Our target is the transcription factor Pcc1 from Syntrophoarchaeum, possibly a single domain of it: MKLKIKLTLAERFGRAVSSLEPDNTPNIITSSSEGGITVKFTFDRIASAIASLDDYLSNLRIATEIEELGEE

Our starting antibody Fv, numbered sequentially along each chain, is: VH: EVQLVESGGGLVQPGGSLRLSCAASGFTLRYSDLHWVRQAPGQGLEWVAYISTLLEIISYADSVKGRFTISADTSKNTAYLQMNSLRAEDTAVYYCARQQFLKEDGQYVSFVGYWGQGTLVTVSS VL: DIQMTQSPSSLSASVGDRVTITCRASQSYVKKLAWYQQKPGKAPKLLIYSATTLQSGVPSRFSGSRSGTDFTLTISSLQPEDFATYYCQQFSFLSGSLTFGQGTKVEIK

Folding the sequences together gives this model.
């Protein structure tokens, strides 16, 4: 069974999401549109999904701080 | 140097309210995540609440949901815990603690590196 | 929900002994575990983060390891100042929470 998870983020996270793209594994696909950023995850197991989402959010937290320090 | 200083603890009757403060220095709350963690006398550590001002995330332990509110005022570099409908089981030393996130040698790490001294809240008739 | 089961609840040991404390995560995806030392009347102090990384200023007799869902804190040669309670802890964005083990009290004797 394949799990598909969609994370929807506000536009202000665009640069942070872009900075993470080189590190994304093939099962993580990002896209941009008016109204926000979409990150799609595909997993074979729910435990892998939870671990990967948690890791992604941790990385996004750090990337967001770096991008906001760069603006100020 | 990084410091966290809790204040606002005291003796309060059941059903009462109390507001705790966590004054931060040596870093800015704008880019920091904070927890409130409590410890009842003779007991272990119990997580209470979390705020990330950067990601605009707030969460609570089930035992305090609906009664406690965490907030931050980045202009004062201070976090707060508003405690309402207090119960005897809320008696504890309340710590604020800084959740840190770093990138070290291409790896992301996180930990709670700094704790305040704690402030005692006693809920008793 | 993530639970951290810590064992033993307490132990007594002599100076110079090797001490081992174990923390078991209820979920296999828990990998970023921290260890804290707390002395009476004091706030917890970080010893180990990311399961194996020693915090700056912490003596090298402390070490951490992981095998699957089992995480271990080891004190290679117990010292009098190591009398304390030790906690494991993990953080998850999905729950937005810290999860602590129940603690292990180490008594020197």
């Amino acid at each position: 069974m394949k799990l598909k998870i969609k994370l929807t983020l506000a536009e202000r996270f665009g640069r942070a999401v872009s900075s993470l793209e080189p590190d994304n594994t093939p099962n993580i696909i990002t896209s941009s549109s008016e109204g926000g950023i979409t990150v799609k995850f595909t997993f074979d197991r729910i435990a892998s999904a939870i671990a990967s989402l948690d890791d992604y959010l941790s990385n996004l937290r750090i990337a967001t701080e770096i991008e906001e320090l760069g603006e100020e | 140097e990084v410091q966290l200083v809790e204040s606002g603890g005291g003796l309060v009757q059941p059903g009462g309210s109390l507001r705790l403060s966590c004054a931060a220095s040596g870093f800015t709350l704008r880019y920091s995540d904070l927890h409130w963690v409590r410890q009842a006398p003779g007991q272990g550590l119990e997580w209470v609440a979390y705020i990330s001002t950067l990601l605009e995330i707030i969460s609570y332990a089930d035992s305090v949901k609906g009664r406690f509110t965490i907030s931050a005022d980045t202009s004062k570099n201070t976090a707060y815990l508003q405690m309402n409908s207090l119960r005897a089981e809320d008696t504890a030393v309340y710590y604020c603690a800084r959740q840190q996130f770093l990138k070290e040698d291409g790896q992301y790490v996180s930990f709670v590196g700094y704790w305040g001294q704690g402030t005692l809240v006693t809920v008793s008739s | 929900d993530i639970q951290m089961t810590q064992s033993p609840s307490s132990l007594s040991a002599s100076v110079g002994d090797r001490v081992t404390i174990t923390c078991r995560a209820s979920q296999s995806y828990v990998k970023k575990l921290a260890w804290y030392q707390q002395k009476p009347g004091k706030a917890p102090k970080l010893l180990i983060y990311s399961a194996t990384t020693l915090q700056s200023g912490v003596p090298s007799r402390f070490s951490g390891s992981r095998s699957g869902t089992d995480f271990t804190l080891t004190i290679s040669s117990l010292q009098p100042e190591d009398f304390a309670t030790y906690y494991c802890q993990q953080f998850s964005f999905l729950s937005g929470s810290l999860t602590f083990g129940q603690g292990t009290k180490v008594e020197i004797k």

Every structure and every effect on binding here is predicted by computer, and none is measured.

We begin with heavy L102R, which leaves predicted binding about where it was. The leucine, in CDR-H3, only grazes target Ile62, and arginine does the same, with no partner for its charge. The starting design remains the incumbent, our best so far.

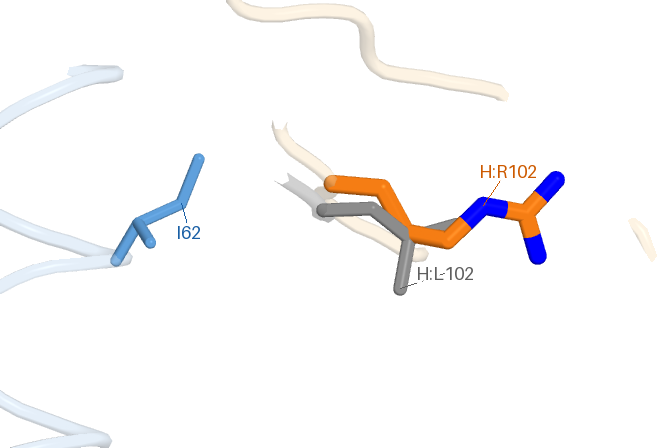
Heavy L102R beside target Ile62, with the old side chain gray, the new one orange and the target blue. In every panel, a dashed line is a polar contact in that particular model; some don't hold up in repeat predictions, and the text doesn't count them.

Next comes light F93L, and it is predicted to boost binding. In CDR-L3, phenylalanine lies against target Leu57, Ser58 and Arg61. Leucine keeps only the Leu57 contact and a backbone hydrogen bond to target Asp54, but neighboring light Leu94 now reaches Leu57 too. Perhaps the smaller side chain lets the loop settle better. This variant becomes the incumbent.

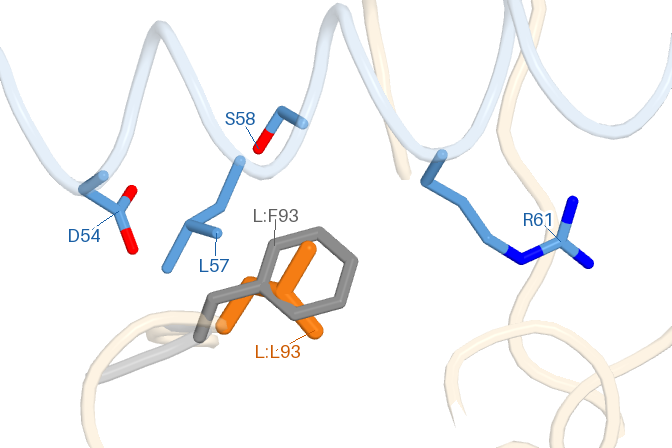
Light F93L with target Asp54, Leu57, Ser58 and Arg61.

Now take heavy K103R with heavy D105G. The predicted effect is neutral. Arginine gains a contact with target Ile62 that lysine lacked, while position 105 has no lasting contact either way. Neither mutation is kept.

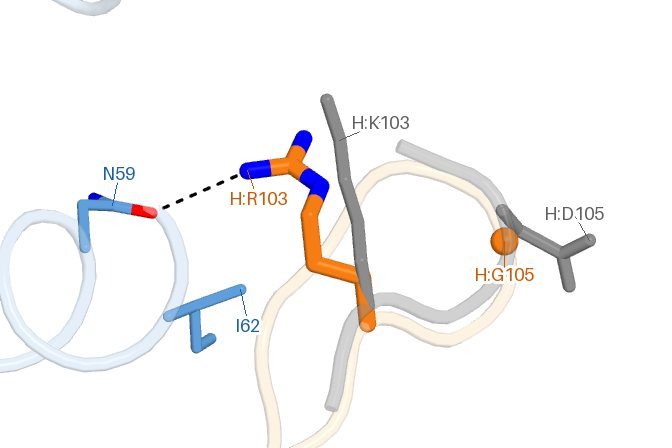
Heavy K103R and D105G with target Asn59 and Ile62.

Heavy L54Q and L102I, together with light Y29L and L94F, are predicted to diminish binding sharply. This variant cannot be placed reliably, so we have only the old contacts to go on. Heavy Leu54 rests on target Arg61, Thr64, Glu65 and Glu68, and light Leu94 covers the target's hydrophobic Ile50, Leu53 and Leu57. Added polarity at one site or bulk at the other may spoil the fit. The incumbent stays.

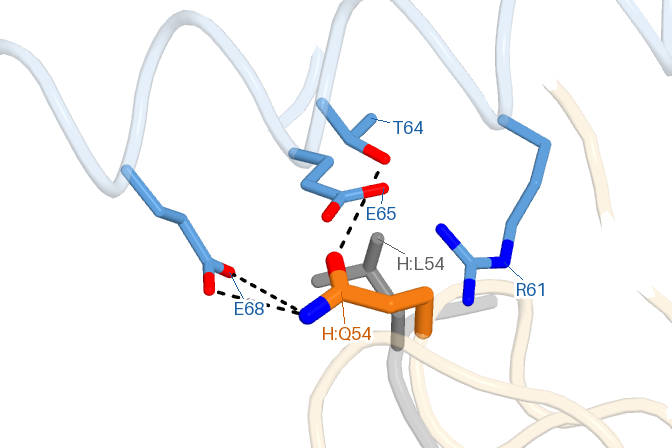
Heavy L54Q with target Arg61, Thr64, Glu65 and Glu68.

What about heavy Y31I, D33S and S52P with light L93S? The predicted effect is strongly negative, with no dependable pose, and we discard them. In the incumbent, heavy Asp33 forms a salt bridge with target Arg61, and heavy Tyr31 lies along target Glu65, Glu68 and Leu69. Losing that charge and that ring is a plausible cause.

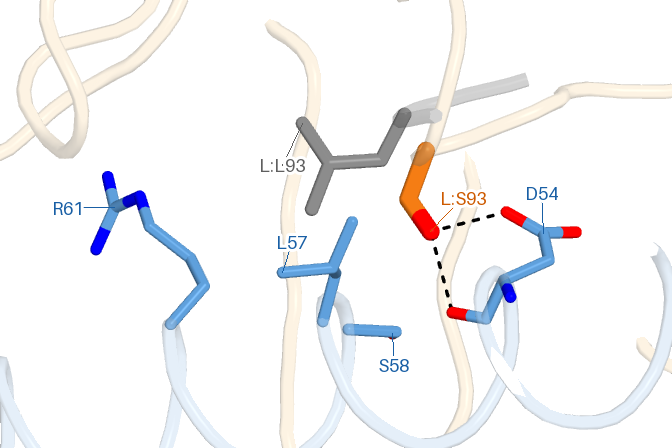
Light L93S with target Asp54, Leu57, Ser58 and Arg61.

The next variant combines heavy L55Y, E56L and L102T with light L93R, and is predicted to diminish binding greatly. Its placement is uncertain. It does remove the acid that pairs heavy Glu56 with target Arg12, and it puts a charge where light Leu93 meets target Leu57. Either could hurt, and we keep the incumbent.

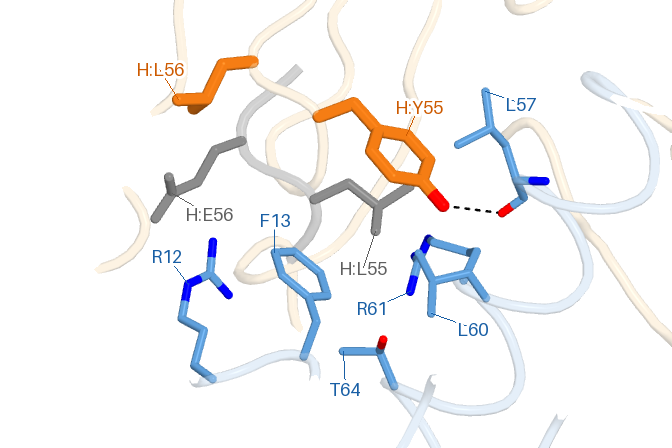
Heavy L55Y and E56L with target residues including Arg12, Phe13 and Arg61.

For heavy R30W with heavy F101P, the predicted effect is strongly negative. Heavy Arg30 had a salt bridge to target Glu68, and heavy Phe101 sat against target Arg61 and Ile62. Tryptophan cannot supply the charge, and proline may reshape CDR-H3, though no trustworthy pose exists to check. Both are dropped.

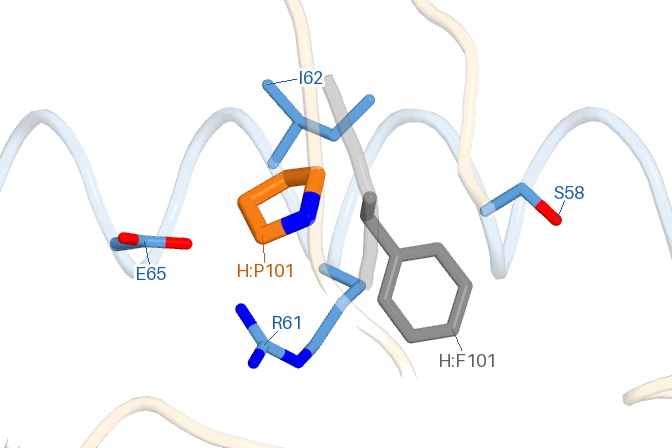
Heavy F101P, laid onto the incumbent's pose, with target Ser58, Arg61, Ile62 and Glu65.

Pairing heavy L55Y with light S92V is predicted to diminish binding severely, leaving the complex unresolved. Heavy Leu55 nestles against target Phe13 and Arg61, where tyrosine may be too large. Light Ser92 hydrogen-bonds to target Asp54, and valine has no hydroxyl to offer. We cannot separate the two, and keep neither.

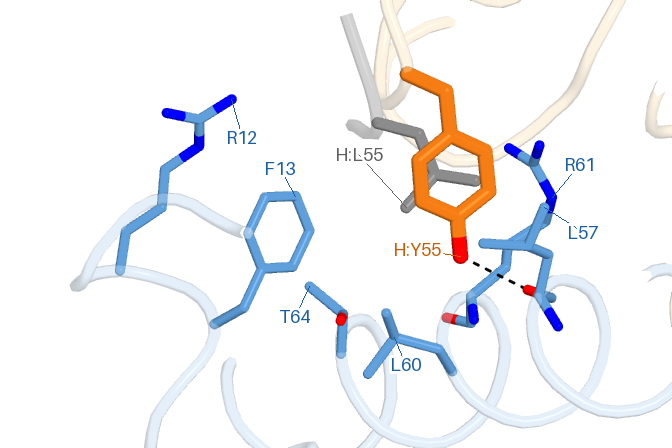
Heavy L55Y with target residues including Phe13, Leu57, Leu60 and Arg61.

With heavy S52R and light Y29I, the predicted effect is very negative, and no clear pose emerges. Heavy Ser52 just brushes target Arg61, so arginine there could bring crowding and repulsion. Light Tyr29 also gives up the ring that meets target Ile50. The incumbent holds.

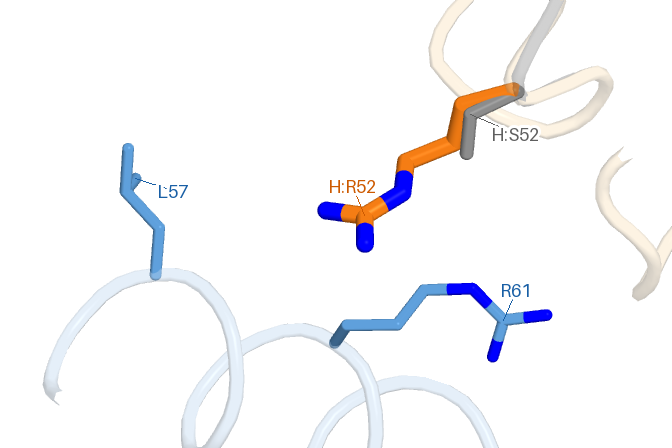
Heavy S52R, laid onto the incumbent's pose, with target Leu57 and Arg61.

Now consider heavy L54I, Q100V and K103R with light S95Y. The predicted effect is positive, and all four are carried forward. Heavy Ile54 keeps leucine's contacts except target Glu68. Heavy Arg103 lies against target Ile62 and hydrogen-bonds to target Asn59, a pairing that suits its long stem and polar tip. Light Tyr95 skims target Ile50, and heavy Val100 makes no lasting contact. It is tempting to credit the arginine, but K103R appeared earlier in a neutral variant, without that hydrogen bond, and nothing isolates it.

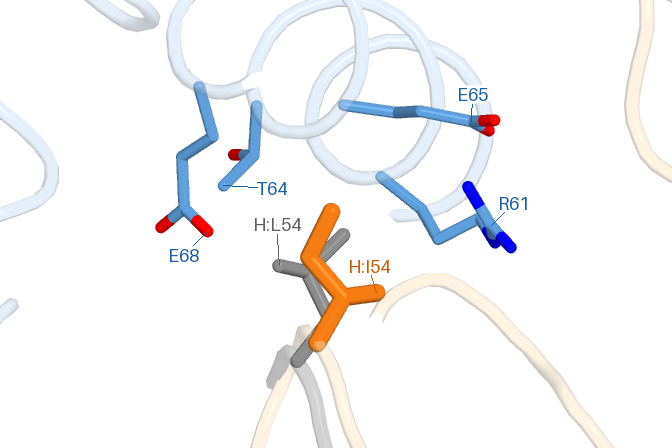
Heavy L54I with target Arg61, Thr64, Glu65 and Glu68.

Against this new incumbent, heavy Y31W, I54T, E56A and F101L are predicted to diminish binding. Each heavy-chain residue gives something up. Trp31 loses the hydrogen bond to target Glu72, Thr54 the contact with target Glu65, and Ala56 the salt bridge to target Arg12. Leu101 retains target Arg61 but lets go of Ser58 and Ile62. The losses may add up, and we set the variant aside.

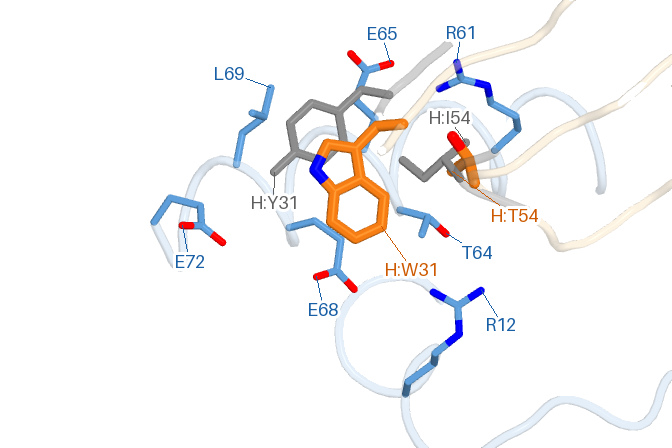
Heavy Y31W and I54T with target residues including Arg61, Glu65 and Glu72.

Heavy S32N and Y108A with light Y29F and L93S make little predicted difference. Heavy Ala108 loses tyrosine's contacts with target Asp55 and Ile62, while heavy position 32 still only grazes target Arg61. Meanwhile, light Phe29 adds a contact with target Asp54, and light Ser93 hydrogen-bonds to target Ser58. Gains may be offsetting losses. The incumbent is unchanged.

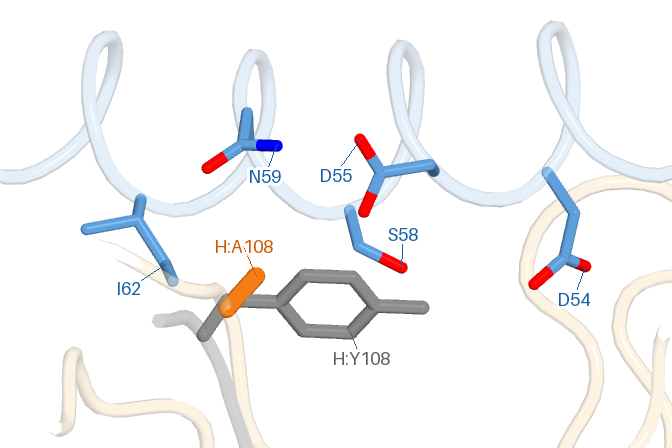
Heavy Y108A with target Asp54, Asp55, Ser58, Asn59 and Ile62.

Then we have heavy D33W and F101S, whose predicted effect is strongly negative. Both original residues hold target Arg61, one by charge and one with an aromatic ring. Removing both probably explains why no credible pose remains, and the pair goes no further.

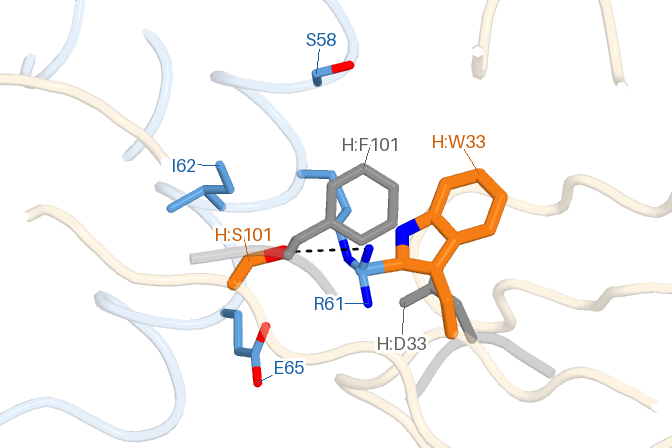
Heavy F101S and D33W with target Ser58, Arg61, Ile62 and Glu65.

Heavy L102G with light G96A is predicted to boost binding, and gives us a new incumbent. Their own contacts do not explain it: heavy Gly102 hardly meets target Ile62, and light Ala96 has no stable contact. Elsewhere, heavy Asp33 now packs against target Arg61, and light Tyr95 against target Ile50. Altered loop flexibility might let those residues seat more closely.

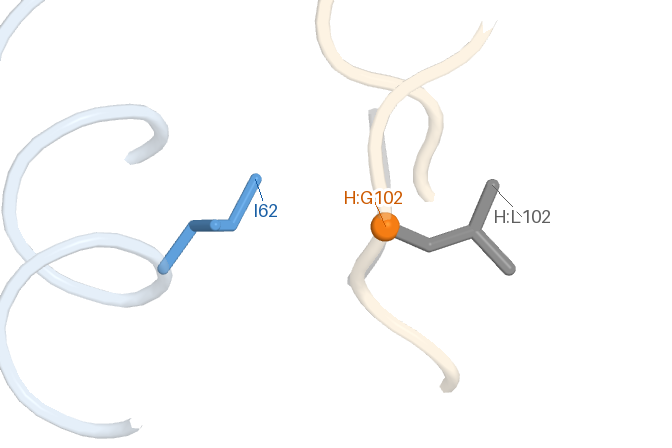
Heavy L102G beside target Ile62.

Turn to heavy I54L with light Y29H, S92D and L93P. Together they are predicted to diminish binding steeply, with no reliable placement, and are not kept. Leucine served at heavy 54 earlier, so suspicion falls on the light chain. There, Asp92 would face the like charge of target Asp54, and Pro93 could disrupt the backbone hydrogen bond to that same residue.

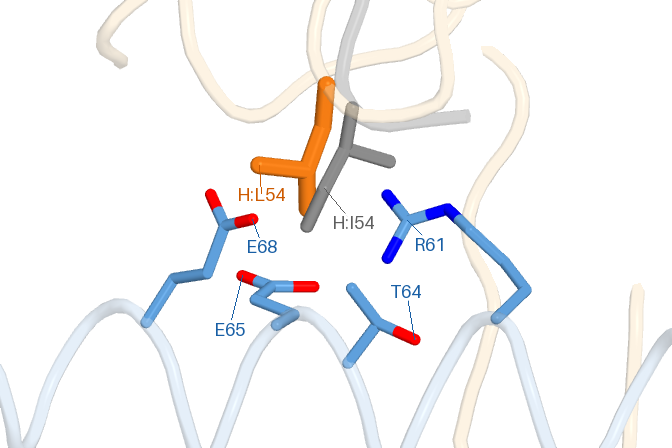
Heavy I54L, laid onto the incumbent's pose, with target Arg61, Thr64, Glu65 and Glu68.

On its own, heavy E56Y leaves predicted binding essentially unchanged. The salt bridge to target Arg12 gives way to tyrosine packing against that arginine, so a ring can apparently stand in for the charge. The incumbent retains glutamate.

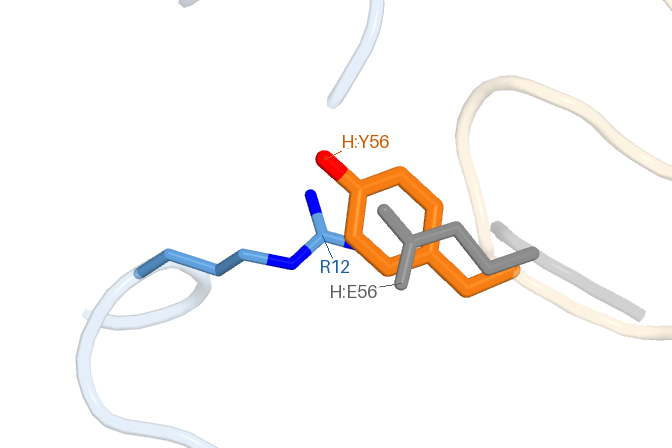
Heavy E56Y beside target Arg12.

For heavy I54V with light S92Y, the predicted effect is negative. The shorter valine loses target Glu65, as threonine did, and tyrosine leans on target Asp54 without serine's hydrogen bond. Heavy Tyr108 also loses target Asp55, and heavy Arg103 loses target Ile62. New contacts, including a salt bridge from light Lys32 to target Asp54, seem not to compensate. We stay with the incumbent.

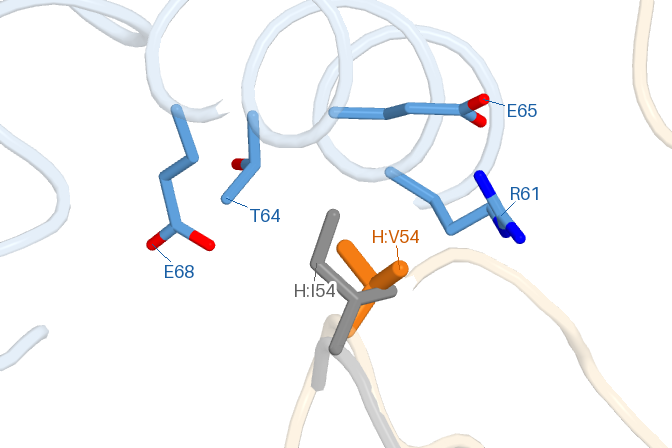
Heavy I54V with target Arg61, Thr64, Glu65 and Glu68.

Heavy D33N, L55V and F101L with light L93R are predicted to diminish binding drastically. All four positions contact target Arg61 in the incumbent. With no convincing pose, we can only infer that removing an acid, trimming hydrophobic neighbors and adding a positive charge leave that arginine poorly housed. The variant is rejected.

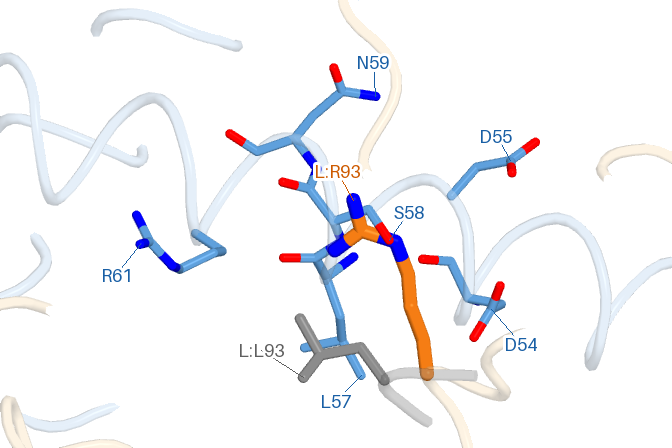
Light L93R, laid onto the incumbent's pose, with target residues including Asp54, Leu57 and Arg61.

So our best design carries heavy L54I, Q100V, L102G and K103R, and light F93L, S95Y and G96A. Its interface is modelled with confidence, and it is predicted to bind far better than the start.

Here is its sequence: VH: EVQLVESGGGLVQPGGSLRLSCAASGFTLRYSDLHWVRQAPGQGLEWVAYISTILEIISYADSVKGRFTISADTSKNTAYLQMNSLRAEDTAVYYCARQVFGREDGQYVSFVGYWGQGTLVTVSS VL: DIQMTQSPSSLSASVGDRVTITCRASQSYVKKLAWYQQKPGKAPKLLIYSATTLQSGVPSRFSGSRSGTDFTLTISSLQPEDFATYYCQQFSLLYASLTFGQGTKVEIK

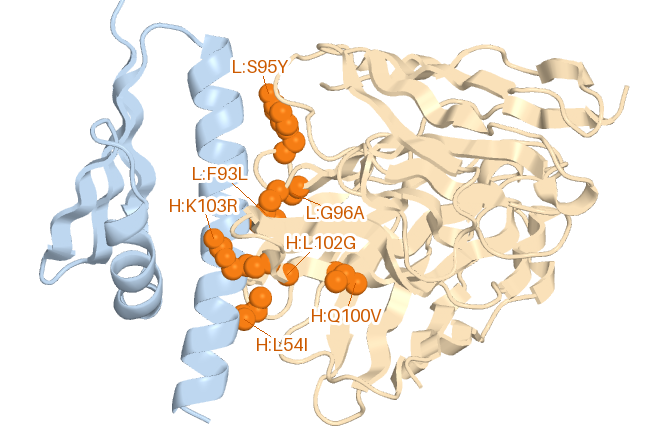
The final complex, with the target pale blue, the binder pale orange and side chains that differ from the start as orange spheres.

What, then, does this target want? The predictions favor surrounding its helical Arg61 with an acid at heavy 33, aromatic rings at heavy 31 and 101, isoleucine or leucine at heavy 54, and leucine at heavy 55. For target Asp54, they favor hydrogen bonds from light Ser92 and the backbone of light 93 and 94, with leucine preferred over phenylalanine at 93. The patch around target Ile50 takes light Leu94 and rings at light 29 and 95. Heavy Arg103 and Tyr108 cover target Asn59 and Ile62, while target Arg12 accepts either glutamate or tyrosine at heavy 56.

The predictions argue against stripping away the partners of target Arg61, placing like charges beside target Arg61 or Asp54, shortening heavy 54, or putting proline at contacting loop positions. Those warnings come from mutations made in combination, so treat each as a likely cause that has yet to be tested alone.